The target was a SnoaL-like domain-containing protein from Zygosaccharomyces.

Target sequence: MSFPINLPFLSDREAIEDVIYRCMLSVDAADEKLFDSSLLPNATIEFNGSEVSGIQNIRRALFEKISKLDCTHHVSNIRINSSGNTASVTASVLAQHYREGEGNISNTQSLLSGGLNFFEVAKDDIDDLWRVKSWKVKTIWSEGDPTIVS

Starting sequence of the 85-residue minibinder: GEEEDMSESEREEEREEKKEELLEQMQKAIQKAEEEAEQILEEARENGGDDDEDAENDLAVVDFRLQFKLGYFKQLYKKEYEEDQ

Backbone model:
């Protein structure tokens, strides 16, 4: 299934929220086009002080690994500080992960995590679509089998 | 049935086993990342160092994946440690 990239009639605030949702849904649905629409070509992602730069590196390091899982990422507590064509966004993310195909199997292993996510986003002049410029993840807690995200 | 509640000594043993398993998984992840990094550097050397940007990108991905995995292992290890207190 593929999600639409452009949604009509969004306010500026709703359009900024939409890029966060595109990030999460792209992984959950393994939707490569939606993933490509969510980040600038030179976007960065940081985890525990380690950073990768470039959408293709982020694809290899994160998207290709996590999107194969039976997983969902749930975003809440979104706060937006915008100025012109840029914004800083903070949010909470709750994510449940099962190994591929195991999401409908009782008593299987899972990894549940909760964390803070920090985004810098920008409206791309090419098509007026908001995209992630930088993405920082701080996991606060987790429970279960961490080998699932290996 | 005959099943009884676990004693505090048995609970302590289980926590120690979990801590050792987590440490082993962390050590394996580190070793695998070191092996991958060595392969990347060896290939760059064989290519005369002309692919330094590609090697830098590959090394960054290896390190990021390691830190991503270690983040969960460390957090779960800390949880088991606090339960021992």
């Amino acid at each position: 299934m593929s999600f639409p990239i452009n949604l009509p009639f969004l306010s500026d605030r709703e359009a900024i929220e939409d890029v966060i949702y595109r990030c999460m849904l792209s992984v959950d649905a393994a939707d490569e086009k939606l993933f490509d629409s969510s980040l600038l070509p030179n976007a960065t992602i940081e985890f525990n002080g380690s950073e990768v730069s470039g959408i293709q590196n982020i694809r290899r390091a994160l998207f290709e690994k996590i999107s194969k899982l039976d997983c969902t990422h749930h975003v809440s507590n979104i706060r937006i500080n915008s100025s012109g064509n840029t914004a800083s966004v903070t949010a909470s993310v709750l994510a449940q992960h099962y190994r591929e195909g195991e999401g409908n199997i009782s008593n299987t292993q899972s990894l549940l995590s909760g964390g803070l996510n920090f985004f810098e986003v920008a409206k791309d002049d090419i098509d007026d679509l908001w995209r992630v410029k930088s993405w920082k993840v701080k996991t606060i807690w987790s429970e279960g089998d961490p080998t699932i995200v290996s | 049935g005959e099943e009884e509640d676990m004693s505090e000594s048995e609970r302590e043993e289980e926590r120690e086993e979990k801590k050792e398993e987590l440490l082993e998984q962390m050590q394996k992840a580190i070793q695998k990342a070191e092996e991958e990094a060595e392969q990347i550097l060896e290939e760059a050397r064989e290519n005369g160092g002309d692919d330094d940007e590609d090697a830098e990108n590959d090394l960054a991905v290896v390190d990021f994946r390691l830190q991503f995995k270690l983040g969960y292992f460390k957090q779960l290890y800390k949880k088991e440690y606090e339960e021992d207190q």

All structures here were generated by a model, and their binding effects were predicted, not measured.

The first round changed the binder's Phe64 to Ile and Leu76 to Arg, both in its second helix, which was predicted to destabilize the complex. Phe64 had covered the target's Ile45, Glu46, Phe47, Ser50, Val52 and Ala61, whereas the shorter isoleucine reached only Val52 and Ala61. Arg76 added hydrogen bonds to the target's Ser142 and Gly144, but these apparently did not compensate. The starting design remained the baseline.

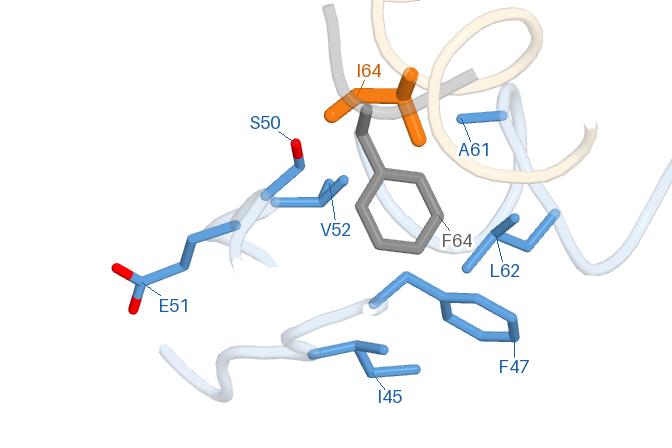
Phe64 to Ile, with the old side chain in gray, the new one in orange and target residues including Phe47, Val52 and Ala61 in blue. The close-ups each come from a single predicted structure, whose polar contacts are dashed; only those that persist from model to model count as bonds in the text.

With Arg65 to Met and Phe73 to Leu, predicted binding weakened. Methionine kept the arginine's contacts with the target's Ala61 and Lys65. Leucine still met the target's Pro146 but lost Thr147, suggesting that this surface suited a broad ring better.

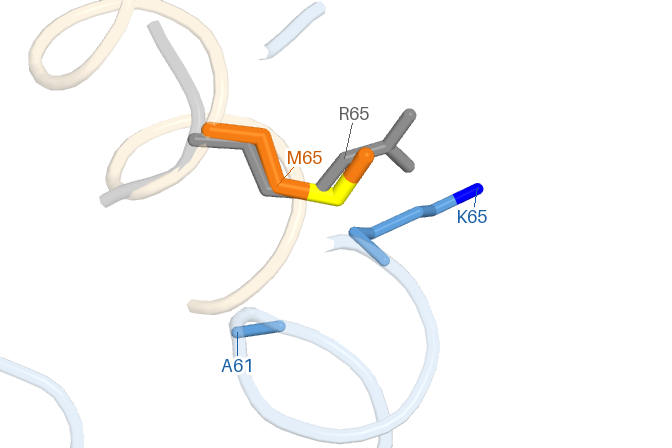
Arg65 to Met beside the target's Ala61 and Lys65.

After the binder's Asn57 to Tyr and Asp58 to Ala, computed affinity fell below the baseline. Tyrosine only grazed the target's own Asn57, and alanine gave up the salt bridge from Asp58 to the target's Arg60. Losing that charge pair was a plausible cause, though it was not tested alone.

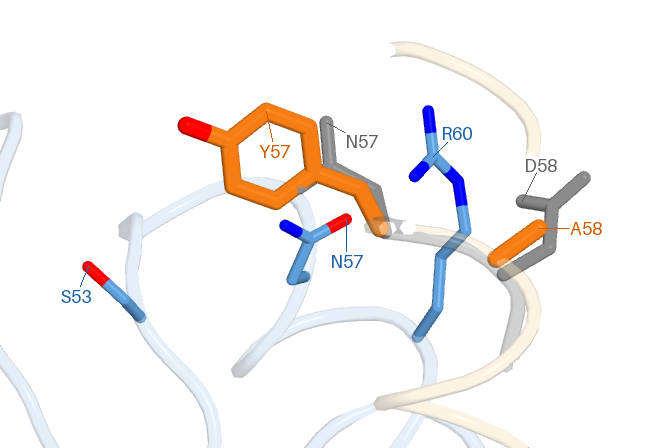
Asn57 to Tyr and Asp58 to Ala near the target's Ser53, Asn57 and Arg60.

Applied to the baseline, Phe68 to Tyr and Tyr72 to Ala were predicted to be about neutral. Tyr68 kept the same largely hydrophobic target partners: Phe47, Leu62, Ile66 and Val149. Ala72 gave up the target's Leu111, Ser113, Ser142 and Val149 and touched only Pro146, so the original ring may have contributed less than its reach implied. Like other neutral changes, these were not kept.

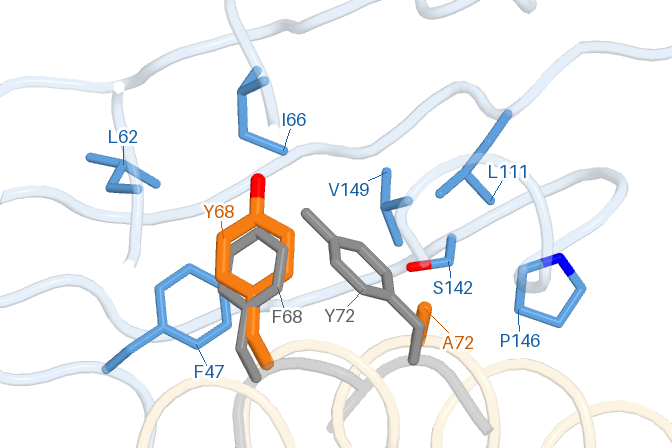
Phe68 to Tyr and Tyr72 to Ala among the target's Phe47, Leu62, Leu111 and Val149.

The complex bearing Phe64 to Trp and Gln75 to His was likely no tighter or looser than the baseline. Tryptophan covered much the same target patch as phenylalanine and hydrogen-bonded to the backbone of Ile45 and Ser50, so there seemed to be room for a larger ring. Histidine rested against the target's Ile140 without the glutamine's hydrogen bond to it.

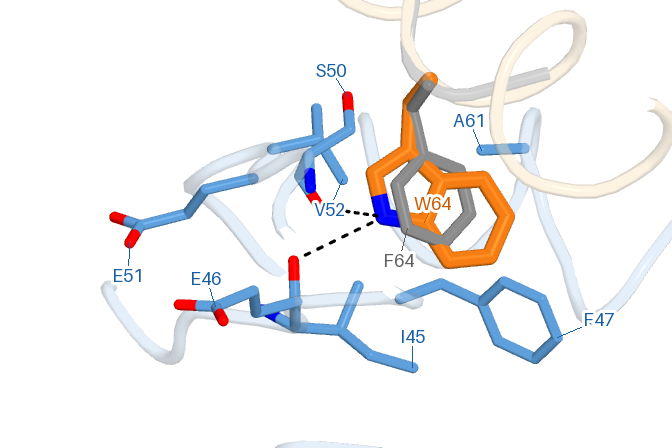
Phe64 to Trp against the target's Ile45, Phe47, Ser50 and Val52.

The next round combined Phe64 to Leu, Arg65 to Tyr, Lys69 to Gln and Gln75 to Val, and predicted affinity roughly matched the baseline. Unlike isoleucine, leucine still reached the target's Phe47, hinting that shape mattered more than aromaticity. Tyr65 and Gln69 both hydrogen-bonded to the target's Val149 backbone, while Val75 traded a hydrogen bond for nonpolar contact with its Ile140.

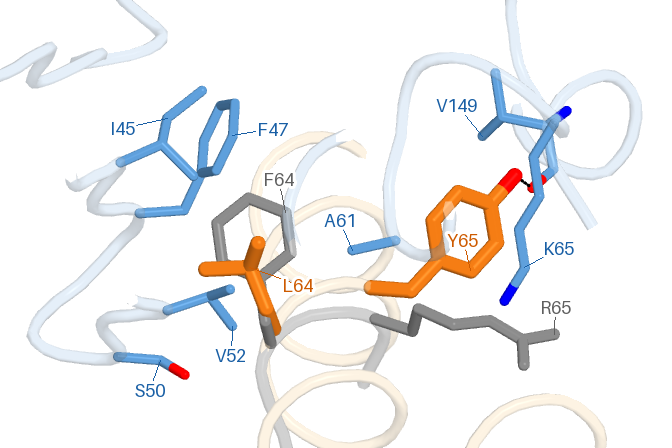
Phe64 to Leu and Arg65 to Tyr near the target's Phe47, Val52, Lys65 and Val149.

Leu76 to Val and Lys79 to Arg were predicted to stabilize the complex. The compact valine kept the target's Pro146 and also met Ser142. Arginine lost the lysine's hydrogen bond to the Ser142 backbone, but preserved the salt bridge to the target's Glu143 and lay against that residue. Nearby, the binder's Gln75 gained hydrogen bonds to the target's Thr139, suggesting a closer fit along this strand. This design became the baseline.

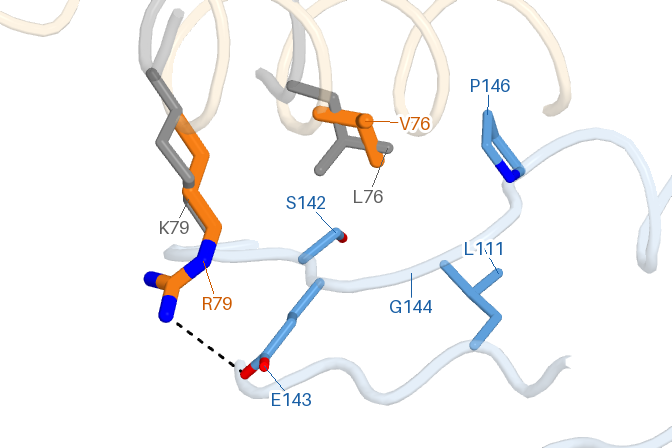
Leu76 to Val and Lys79 to Arg beside the target's Ser142, Glu143 and Pro146.

With the binder's Asn57 to Glu, Asp63 to Thr, Phe64 to Ile and Val76 to Met, predicted binding weakened sharply. The model could not place the binder reliably, so no new contacts could be read. The changes removed both Asp63, which had hydrogen-bonded to the target's Ser50, and the broadly engaged Phe64 ring, but the blame could not be assigned.

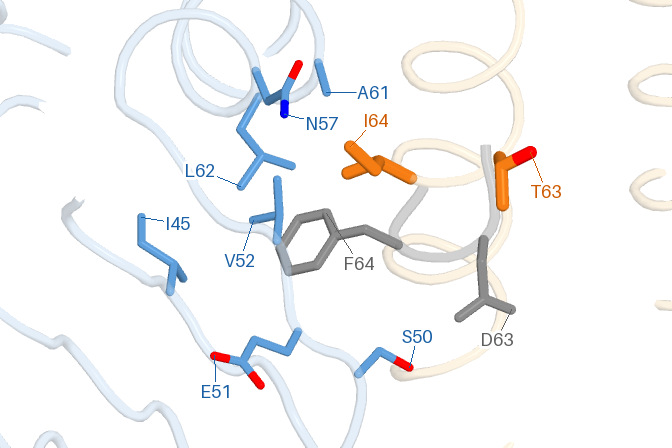
Phe64 to Ile and Asp63 to Thr near the target's Ile45, Ser50 and Val52.

After the binder's Leu22 to Glu, Ala60 to Asp, Phe73 to Trp and Gln75 to Arg, computed affinity dropped far below the baseline. Again no dependable binding arrangement emerged. Leu22, in the first helix, and Phe73 had both rested on the target's Pro146, where added charge or bulk may have fitted poorly. Arginine could also have disrupted the hydrogen bonds from Gln75 to the target's Thr139, Ile140 and Ser142.

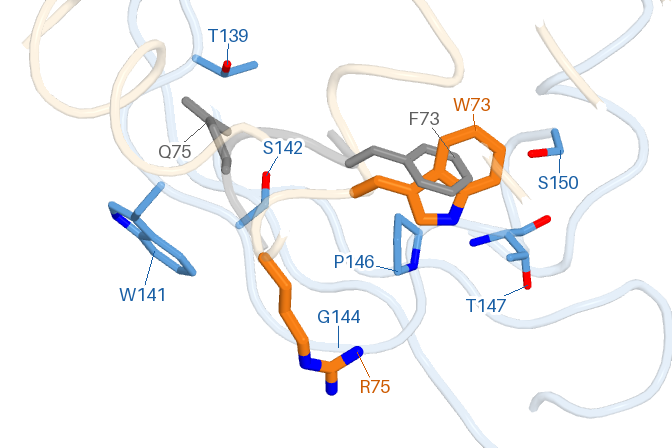
Gln75 to Arg and Phe73 to Trp, laid onto the earlier design's pose, near the target's Thr139, Trp141 and Pro146.

Applied to the baseline, Tyr72 to Met and Gln75 to Asn favored binding in the prediction. Flexible methionine kept the target's Leu111, Ser113 and Val149 and exchanged Phe47 for Thr139. The shorter asparagine still hydrogen-bonded to the target's Thr139 and Ser142, though no longer to its backbone. Contacts did not broaden overall, so any advantage probably lay in their fit. Both substitutions joined the baseline.

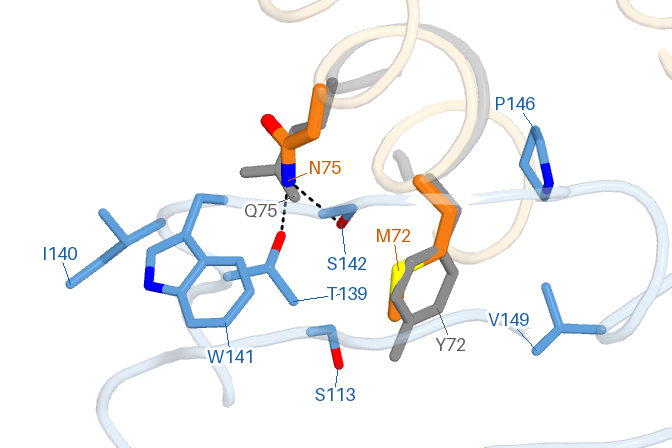
Tyr72 to Met and Gln75 to Asn near the target's Ser113, Thr139, Ser142 and Val149.

The complex bearing Lys69 to Met and Val76 to Glu was likely looser than the baseline. Met69 added contact with the target's Val149. Glu76 hydrogen-bonded to the target's Gly144 backbone but lost the valine's fit against Ser142, Glu143 and Pro146. A negative charge so near Glu143 may also have been unwelcome.

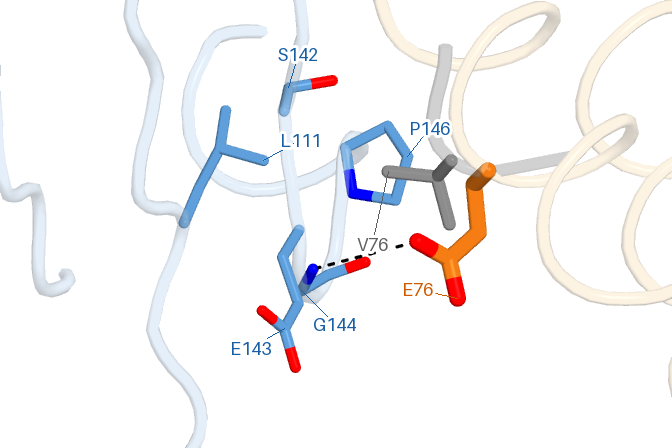
Val76 to Glu beside the target's Ser142, Glu143, Gly144 and Pro146.

For the variant with Arg65 to Gln and Phe68 to Met, predicted affinity was about level with the baseline. Glutamine removed a positive charge close to the target's Lys65 and hydrogen-bonded to the backbone of its Arg60 and Ala61. Met68 kept the target's Phe47 but swapped Val149 for Ile66. The substitutions may have offset each other, or each may have mattered little.

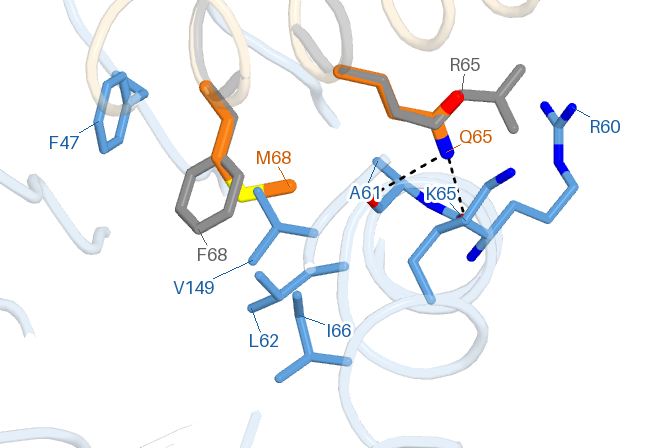
Arg65 to Gln and Phe68 to Met near the target's Phe47, Ala61, Lys65 and Ile66.

Glu53 to Gln and Val61 to Ile left the predicted stability of the complex essentially unchanged. The binder's position 53 had no lasting contact with the target in either form. The slightly larger isoleucine kept the target's Asn57, Arg60 and Ala61 and also reached Val52, without evident benefit.

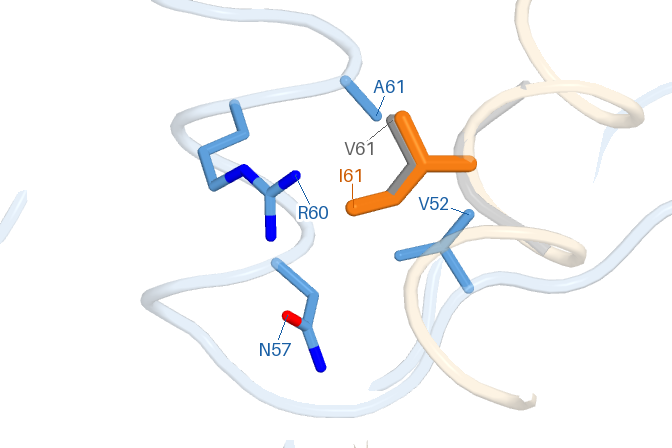
Val61 to Ile against the target's Val52, Asn57, Arg60 and Ala61.

With Phe64 to Pro and Phe68 to Trp, expected binding weakened greatly, and the binder's placement became uncertain. Both original rings had leaned on the target's Phe47. Proline, which cannot donate a backbone hydrogen bond, probably distorted the helix as well as removing a ring, so the round said little about tryptophan alone.

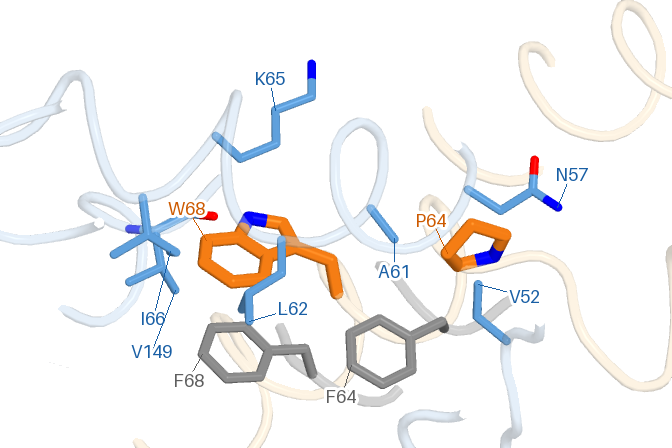
Phe64 to Pro and Phe68 to Trp, laid onto the earlier design's pose, near the target's Val52, Leu62 and Val149.

After Asp58 to Pro and Arg65 to Ile, computed affinity was far lower than the baseline's, with no trustworthy model of the complex. Proline eliminated the acid that had paired with the target's Arg60 and may have bent the binder's helix. Any effect of isoleucine beside the target's Ala61 and Lys65 could not be separated from this.

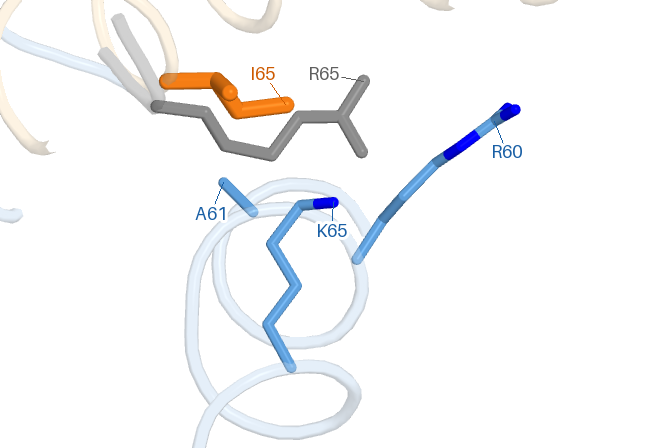
Arg65 to Ile near the target's Arg60, Ala61 and Lys65.

Applied together, Lys69 to Thr, Met72 to Leu, Asn75 to His and Arg79 to Asp were predicted to disfavor binding. Thr69 only brushed the target's Ser150, and Leu72 retained just Val149. His75 hydrogen-bonded to the backbone of the target's Thr139 and Ile140 but let go of Ser142. Asp79 reversed the charge facing the target's Glu143 and lost the salt bridge, likely adding to the cost.

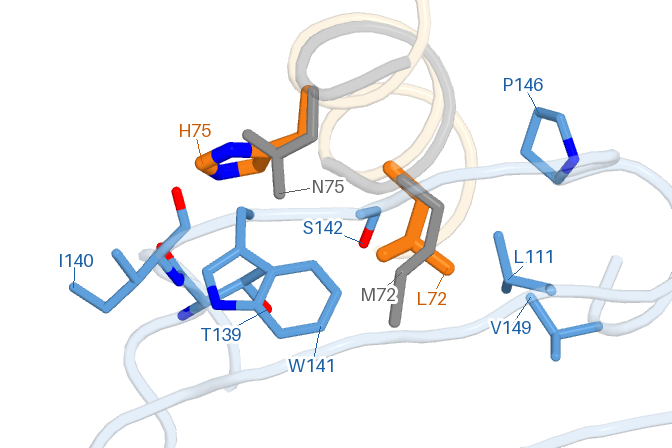
Met72 to Leu and Asn75 to His near the target's Leu111, Thr139, Ile140 and Val149.

The complex bearing Asp51 to Gly, Val61 to Ile, Arg65 to Gln and Lys69 to Ala was likely tighter than the baseline. The binder's position 51 lay in a loop without lasting target contact, and Ile61 kept the valine's partners. Gln65 again replaced a like-charge encounter with the target's Lys65 by backbone hydrogen bonds. Ala69 still touched the target's Ser150, which the binder's Phe73 now reached too. Ile61 and Gln65 had each appeared in neutral rounds, so the gain may have depended on the combination. All four substitutions were carried into the baseline.

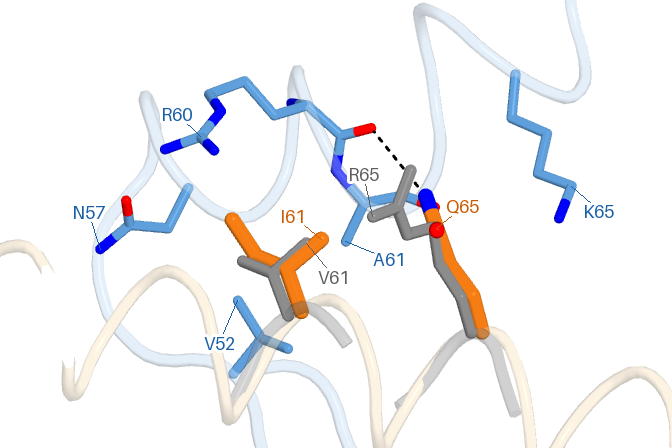
Val61 to Ile and Arg65 to Gln beside the target's Asn57, Arg60, Ala61 and Lys65.

For the variant with Gln25 to Trp, Phe64 to Thr, Phe68 to Val and Met72 to Phe, predicted affinity decreased. Trp25, in the first helix, and Phe72 both gained the target's Pro146, but the binder's Phe73 lost it along with Thr147. Thr64 hydrogen-bonded to the target's Ser50 while abandoning Ile45, Glu46 and Phe47, and Val68 lost Val149. Bulk added elsewhere apparently could not replace the rings at 64 and 68.

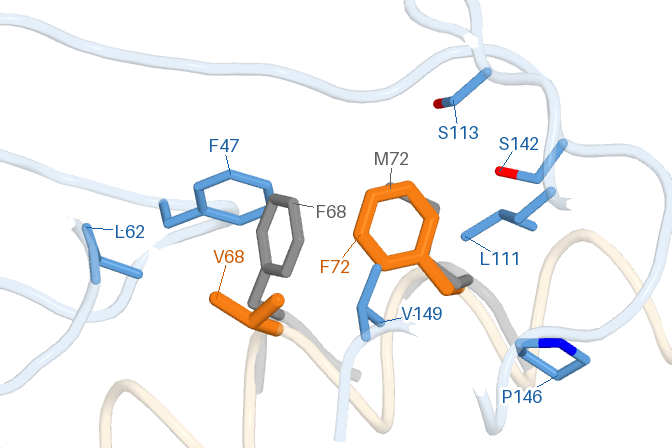
Met72 to Phe and Phe68 to Val among the target's Phe47, Leu111, Pro146 and Val149.

The binder's Met6 to Leu and Asn57 to Asp were predicted to leave the complex about as stable as before. Position 6 lay in a loop with no regular target contact. Aspartate added a hydrogen bond to the target's Asn57, but this brought no clear gain, and the baseline stood.

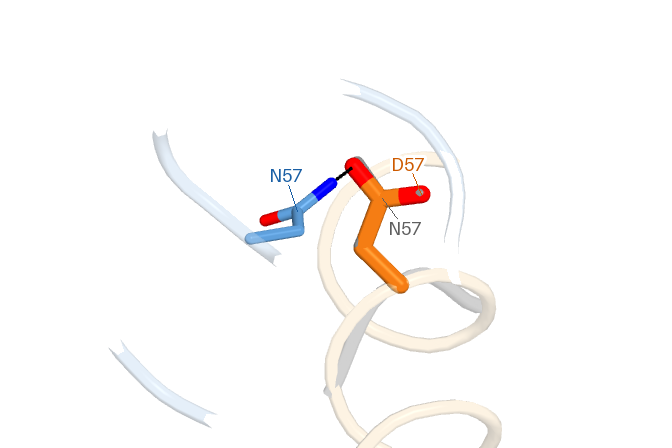
The binder's Asn57 to Asp beside the target's Asn57.

The best design overall therefore carried Asp51 to Gly, Val61 to Ile, Arg65 to Gln, Lys69 to Ala, Tyr72 to Met, Gln75 to Asn, Leu76 to Val and Lys79 to Arg. Its interface was modelled with confidence, and it was predicted to bind far better than the starting design.

Final sequence: GEEEDMSESEREEEREEKKEELLEQMQKAIQKAEEEAEQILEEARENGGDGDEDAENDLAIVDFQLQFALGMFKNVYKREYEEDQ

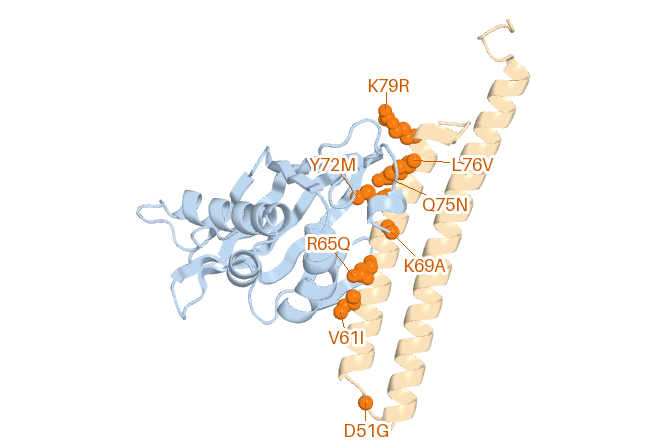
The whole final complex, with the target in pale blue, the binder in pale orange and side chains that differ from the start as orange spheres.

The predictions favored a binder whose second helix laid hydrophobic side chains along the target, with polar groups flanking them. Position 64 suited phenylalanine against the target's Ile45, Phe47 and Val52, with tryptophan or leucine tolerated. Position 68 suited phenylalanine, tyrosine or methionine beside the target's Phe47, and position 73 suited phenylalanine over its Pro146 and Thr147. The best combinations placed flexible methionine at 72, against the target's Leu111 and Val149, and compact valine at 76, against its Pro146.

Among the polar positions, the predictions favored an acid at 58 facing the target's Arg60 and arginine at 79 facing its Glu143. They also favored neutral amides: glutamine at 65 beside the target's Lys65, and asparagine at 75 bonding to its Thr139 and Ser142. Features to avoid were proline within the helix, isoleucine or threonine at 64, a charge at 76 and loss of either salt bridge. Since every round changed several residues, these were inferences from combinations, and none was established for a single substitution.